# Fitting a nanobody to a bacterial HxlR-type protein

A binder to this bacterial HxlR-type helix-turn-helix protein faces a problem of mixed chemistry. The site combines nonpolar helical surface with acidic and basic side chains, so a partner must cover the first while accommodating the second. Every structure and binding effect described here is a computational estimate, and none has been checked by experiment.

Target sequence: MAQRRGEEIERCRSVSTIQRMIGGKWKIEILFYIALKDVRHFGQLRRCIGNISESTLSKQLKELVEDGFLARTDFGEVPPRVEYALTPRGESFVPILLAMKQWGEAELGL

Starting nanobody sequence: QVQLQESGGGLVQPGGSLRLSCTASESILNLLNIGWYRQISGKERELVARIFIEVNVIDYSDSVKGRFTITRDNTKNTVYLQMNSLKRGDTAVYYCNAEILEDDIVRRIWGQGTQVTVSS

In silico complex, binder last:
Amino acid sequence: MAQRRGEEIERCRSVSTIQRMIGGKWKIEILFYIALKDVRHFGQLRRCIGNISESTLSKQLKELVEDGFLARTDFGEVPPRVEYALTPRGESFVPILLAMKQWGEAELGL
Amino acid sequence: QVQLQESGGGLVQPGGSLRLSCTASESILNLLNIGWYRQISGKERELVARIFIEVNVIDYSDSVKGRFTITRDNTKNTVYLQMNSLKRGDTAVYYCNAEILEDDIVRRIWGQGTQVTVSS
């Protein structure tokens, strides 16, 4: 929680940290496709999400790798094969992704 | 290298049941996840059910929820897929799949596949 200043509510550090790590516009959707839809390649992700630019997808994947959610493996092949997969940290987030999916189905009729 | 061996496929009538087994050559507790995919003729391979080992969470595809149940027996290094209320649309080759972290690389492991045919 953020420290109280007079009558102000203390900021929650765990929530603000999570917000910085996964708060990018597309990051939850990226994690969802990799974790729950067996999507592993840049091109597949871009097609699934649809309206994301190549530069934005590249940046958000890099951030997810740097934050330890994803592993990026370049297999060194010709033509190139690069795959993204959940790390152990990424897999620990799966219960949260499933809760989001369930909430959307129940509350939003989706 | 971890190897996966499937069994239990076969021919069954609509509404019938089958149980698939997948045995790993090492402890399934060392895997990130393990489960089942299927390939319906003319389609891409799709997830059916998967256990995320560390968090002990099961993910089912929407098409099998309520009809299929994945379970595991850690002492036998085996996962099972109980398939009930089978439909003709469940006809597919079913593959066991697992992921393991080795040297900071997540590697996928596939079984050979077992045919399930739902026909009268």

Residues are numbered sequentially along each chain, without an antibody numbering scheme. Mutations are always in the nanobody and are made on the current lead, the best-ranked design so far.

## CDR2 and the helical face

V57W replaces a CDR2 valine that rests against target P95. The design ranks far worse, and the model cannot place it reliably on the target. The indole ring is probably too bulky for this spot against the helix.

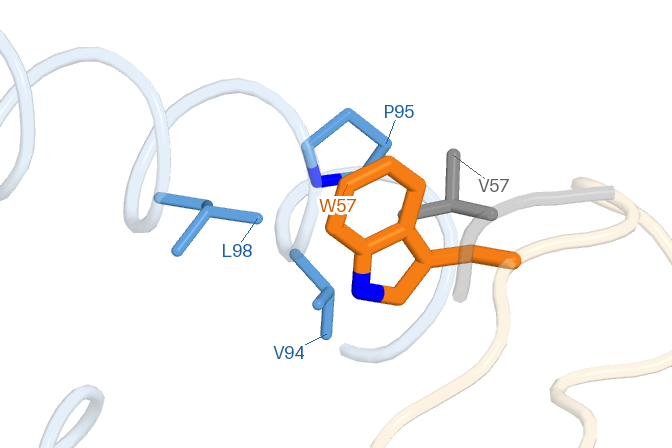
V57W near target V94, P95 and L98, with the old side chain gray, the new one orange and target residues blue. Each close-up shows one of several predicted models, with close polar atoms joined by dashes; the description keeps to bonds found in a majority of the models.

F52V shrinks a CDR2 side chain that lies across target L36, E91 and V94. This design falls far behind in the prediction, with no dependable binding geometry. Valine presumably cannot span the surface that the phenyl ring covers.

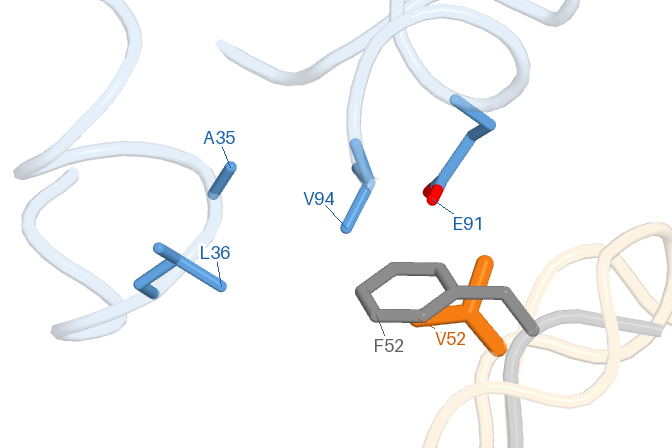
F52V near target A35, L36, E91 and V94.

## CDR3 and the charged loop

D104V removes a charge from a CDR3 position with no persistent target contact. The ranking is essentially unchanged. Valine makes no lasting contact either, which may explain the indifference.

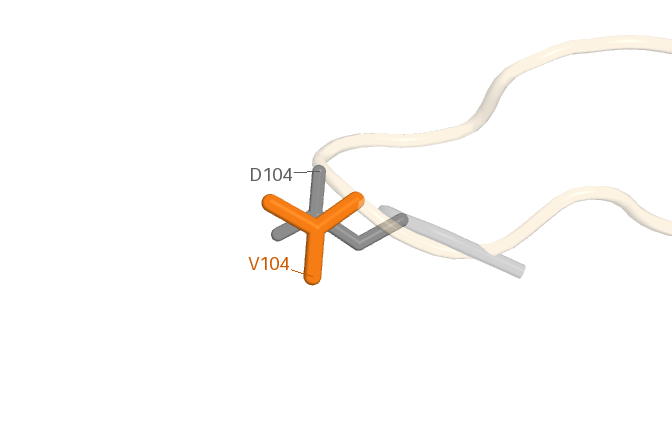
D104V, with no target residue close enough to be drawn.

R108E reverses the charge of an arginine that forms a salt bridge with target D38 and lies against target R40, despite their like charges. The mutation is predicted to be severely damaging, and no trustworthy complex emerges. Glutamate might seem a partner for R40, but losing the bridge and facing the acidic D38 probably outweigh that attraction.

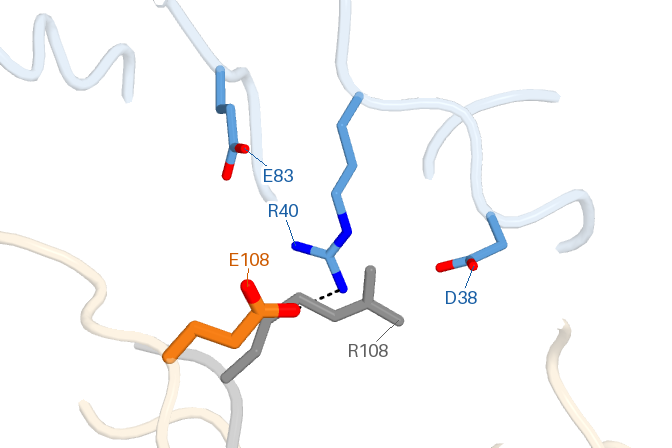
R108E near target D38, R40 and E83.

E99D shortens an acid that pairs with target R40 while sitting near the like-charged target E91. It comes out ahead in the prediction and becomes the current lead. Aspartate keeps both the salt bridge and the acidic neighbor, so the contacts do not explain the gain. The shorter chain may hold its carboxylate in place at less cost in flexibility.

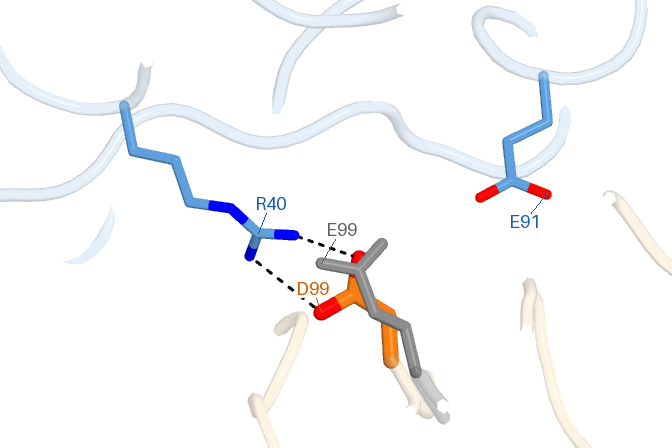
E99D near target R40 and E91.

V106I enlarges a side chain touching target A85 on a strand. It is predicted to be tolerated, without a clear gain, and the lead stands. Isoleucine touches the same alanine, so its extra carbon seems to add little.

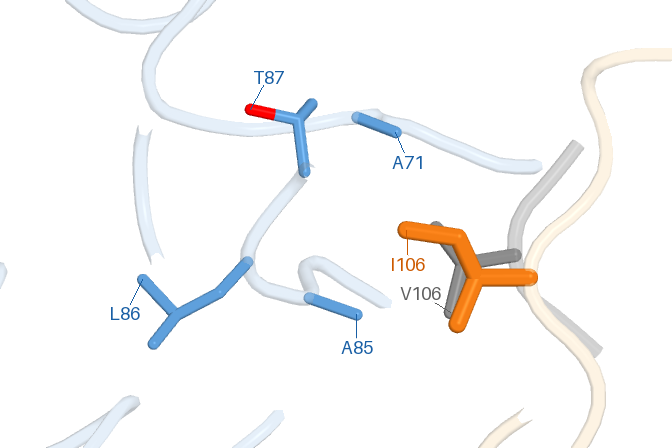
V106I near target A71, A85, L86 and T87.

## Across the CDR loops

The next design combines L32V, F52Y and V55K. In the lead, L32 meets target P88, F52 meets E91 and V94, and V55 meets S92 and P95. The combination ranks far worse and cannot be positioned with confidence. Less reach at 32, an added hydroxyl at 52 and a charge beside the target's proline could each contribute.

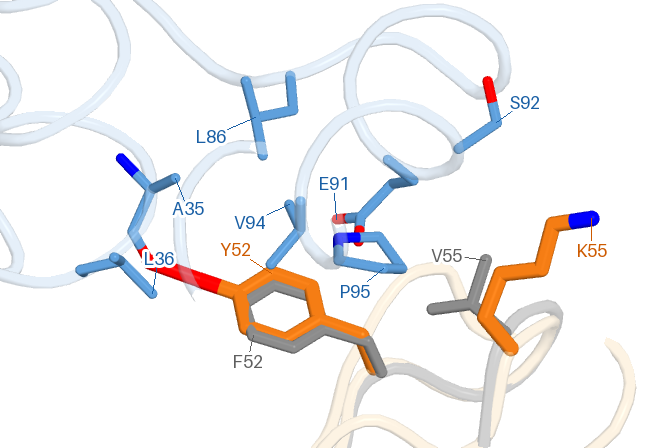
F52Y and V55K near target L36, E91, S92, V94 and P95.

R50F, F52K and D99W come together. R50 hydrogen-bonds to the backbone of target A35 and sits near R40, F52 covers E91 and V94, and D99 pairs with R40. The design is predicted to bind more weakly. F50 now touches target L36, and W99 lies against R40 and A85. K52 bonds to the A35 backbone, forms a salt bridge with E91 and touches V94. Elsewhere, nanobody L47 and V57 gain contacts while V106 leaves target A85. These new interactions apparently fail to repay the loss of the ring at 52 and the acid at 99, though no single mutation can be blamed.

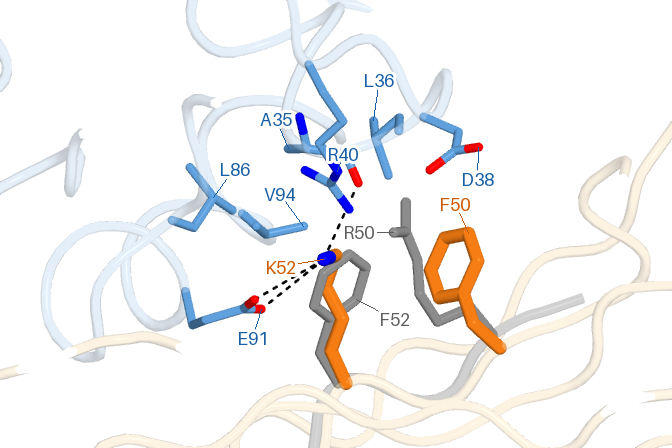
F52K and R50F near target A35, L36, D38, R40, E91 and V94.

V55T, V106I and R108H alter the residues facing target S92 and P95, A85, and D38 and R40, respectively. The prediction puts this design far behind, with its placement unresolved. Since V106I alone is tolerated, suspicion falls on the polar threonine and on histidine, which is shorter than arginine and mostly uncharged.

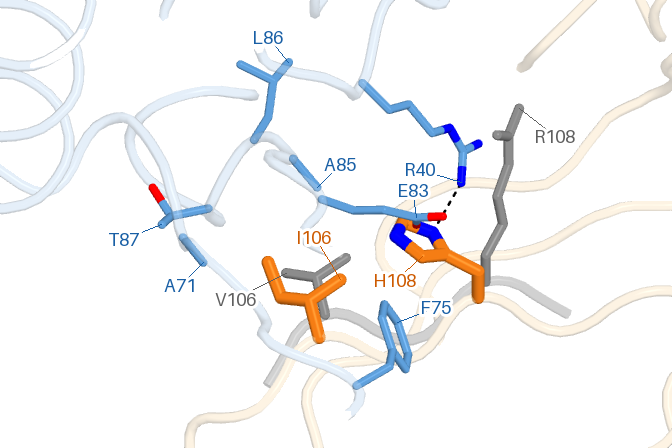
R108H and V106I near target R40, A71, E83 and A85.

## Helical contacts and the neighboring loops

F52Y, now alone, adds a hydroxyl to the ring over target E91 and V94. It ranks worse. Tyrosine retains those contacts and adds a hydrogen bond to the target A35 backbone. That bond may not cover the cost of stripping water from the hydroxyl or shifting the ring to fit it.

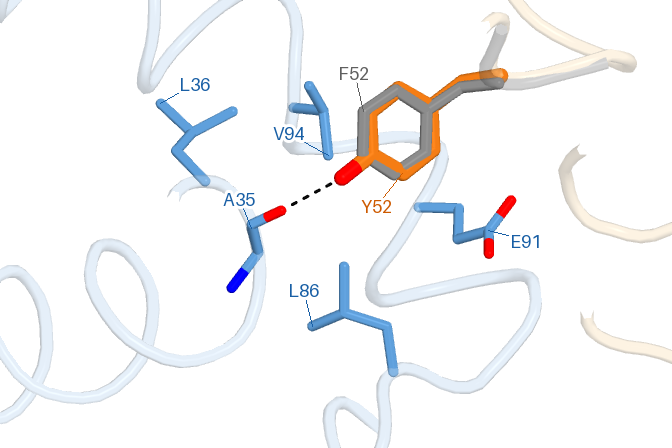
F52Y near target A35, L36, E91 and V94.

L101F changes a CDR3 leucine that rests on target P88. The design is predicted to bind more tightly and takes over as the current lead. Phenylalanine reaches target T87 as well as P88, and nanobody L32 regains contact with target E91. A flat ring probably covers the start of this helix more fully, and aromatic faces often pair well with proline.

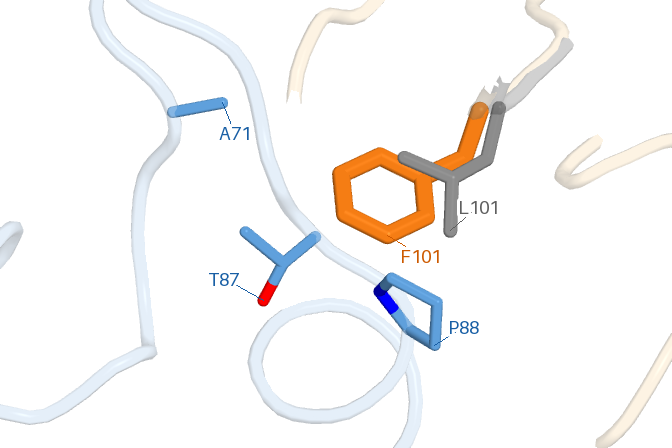
L101F near target A71, T87 and P88.

R108L puts a neutral chain in place of the arginine that bridges to target D38 and lies along R40. It ranks far worse. Leucine still touches R40 and removes the like-charge pairing, but the salt bridge is gone. The attraction to D38 therefore seems to matter more than any repulsion from R40.

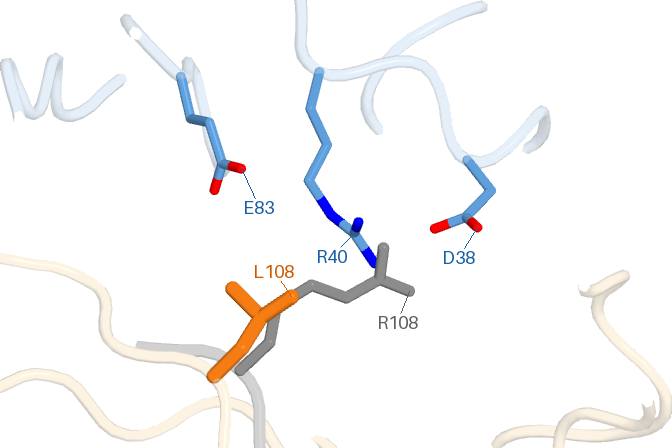
R108L near target D38, R40 and E83.

## The rim and the CDR3 contacts

E54A, E102D and D104R are made together. E54 and E102 have no stable target contact, and D104 only grazes target A71. The design ranks level with the lead and is not kept. The replacements are just as detached, suggesting that charge matters little here.

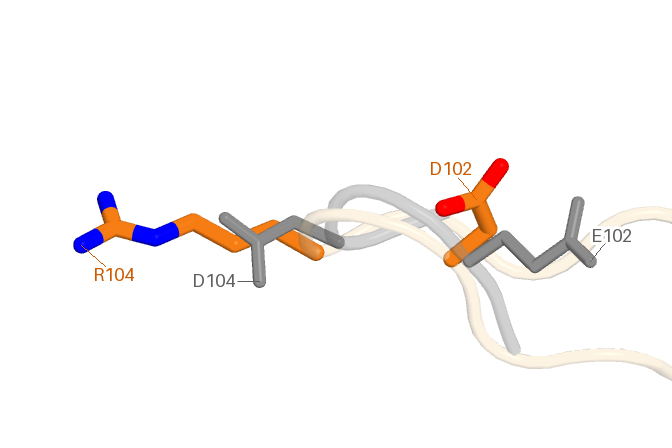
D104R and E102D, with no target residue near enough to appear.

Another design joins E102D and D104R to I34V, at a CDR1 position that also lacks steady target contact. It comes out ahead in the prediction, and all three mutations pass into the current lead. None gains a contact of its own, but nanobody D59 now touches target L36, and R50 loses its bond to the A35 backbone. Comparison with the preceding design hints that I34V subtly repositions the binding face. It is never tested alone, however, and that design also carries E54A.

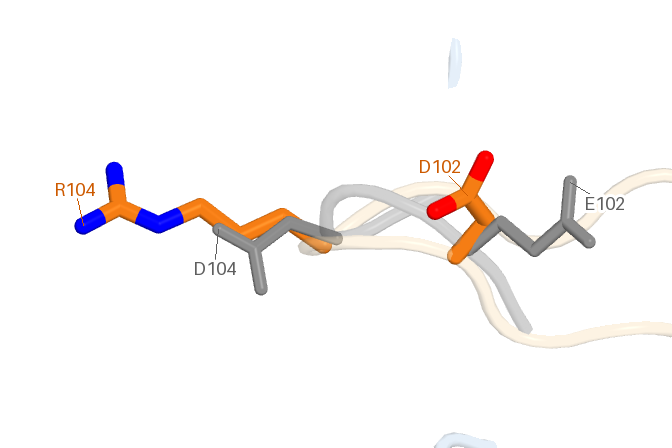
D104R and E102D, with no target residue within drawing range.

F101Y adds a hydroxyl to the ring against target T87 and P88. The mutation is predicted to be neutral, and phenylalanine stays. Tyrosine keeps the same contacts, so the ring is probably what counts.

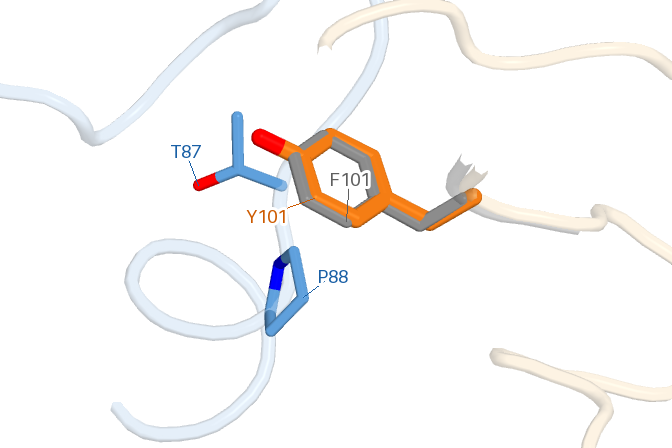
F101Y near target T87 and P88.

R108E is applied to this lead, whose arginine still pairs with target D38 near R40. It is predicted to be severely damaging, and the model finds no reliable arrangement. The accumulated mutations apparently cannot compensate for the lost bridge.

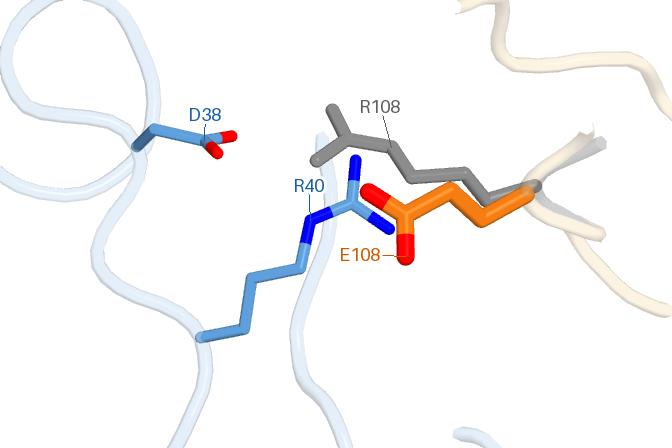
R108E laid onto the earlier design's pose, near target D38 and R40.

## The interface as a whole

The best design carries I34V, E99D, L101F, E102D and D104R. It ranks far better than the starting nanobody, and its interface is modeled with confidence.

Final nanobody sequence: QVQLQESGGGLVQPGGSLRLSCTASESILNLLNVGWYRQISGKERELVARIFIEVNVIDYSDSVKGRFTITRDNTKNTVYLQMNSLKRGDTAVYYCNADIFDDRIVRRIWGQGTQVTVSS

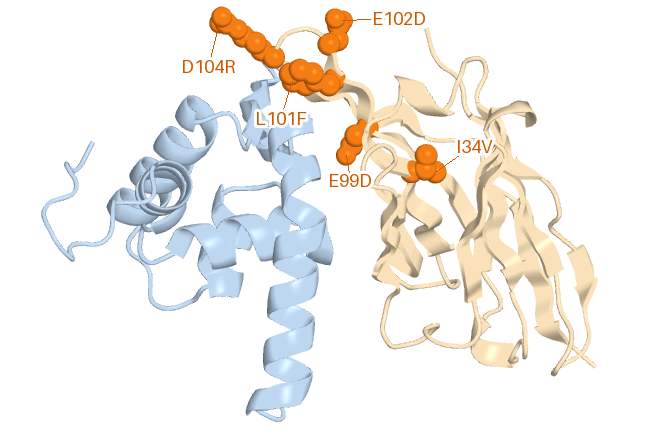
The final complex, with the target pale blue, the nanobody pale orange and side chains that differ from the start as orange spheres.

At the target's charged loop, the predictions favor arginine at nanobody position 108 for D38 and an acid at 99 for R40, with aspartate ahead of glutamate. In the final model, nanobody R50 and Y37 also engage D38, while N33 hydrogen-bonds to target E91 and D59 pairs with target K101, though none is tested alone.

On the helical face, the predictions favor phenylalanine at 52 over target L36, E91 and V94, and phenylalanine or tyrosine at 101 against T87 and P88. Valines at 55 and 57 suit the surface around P95, although 55 is varied only in combination. Position 106 accepts valine or isoleucine, and 104 tolerates varied chemistry.

The changes to avoid, by these predictions, are removing or reversing the charge at 108, putting tryptophan at 57, and shrinking or hydroxylating the ring at 52, even when the hydroxyl brings a new hydrogen bond.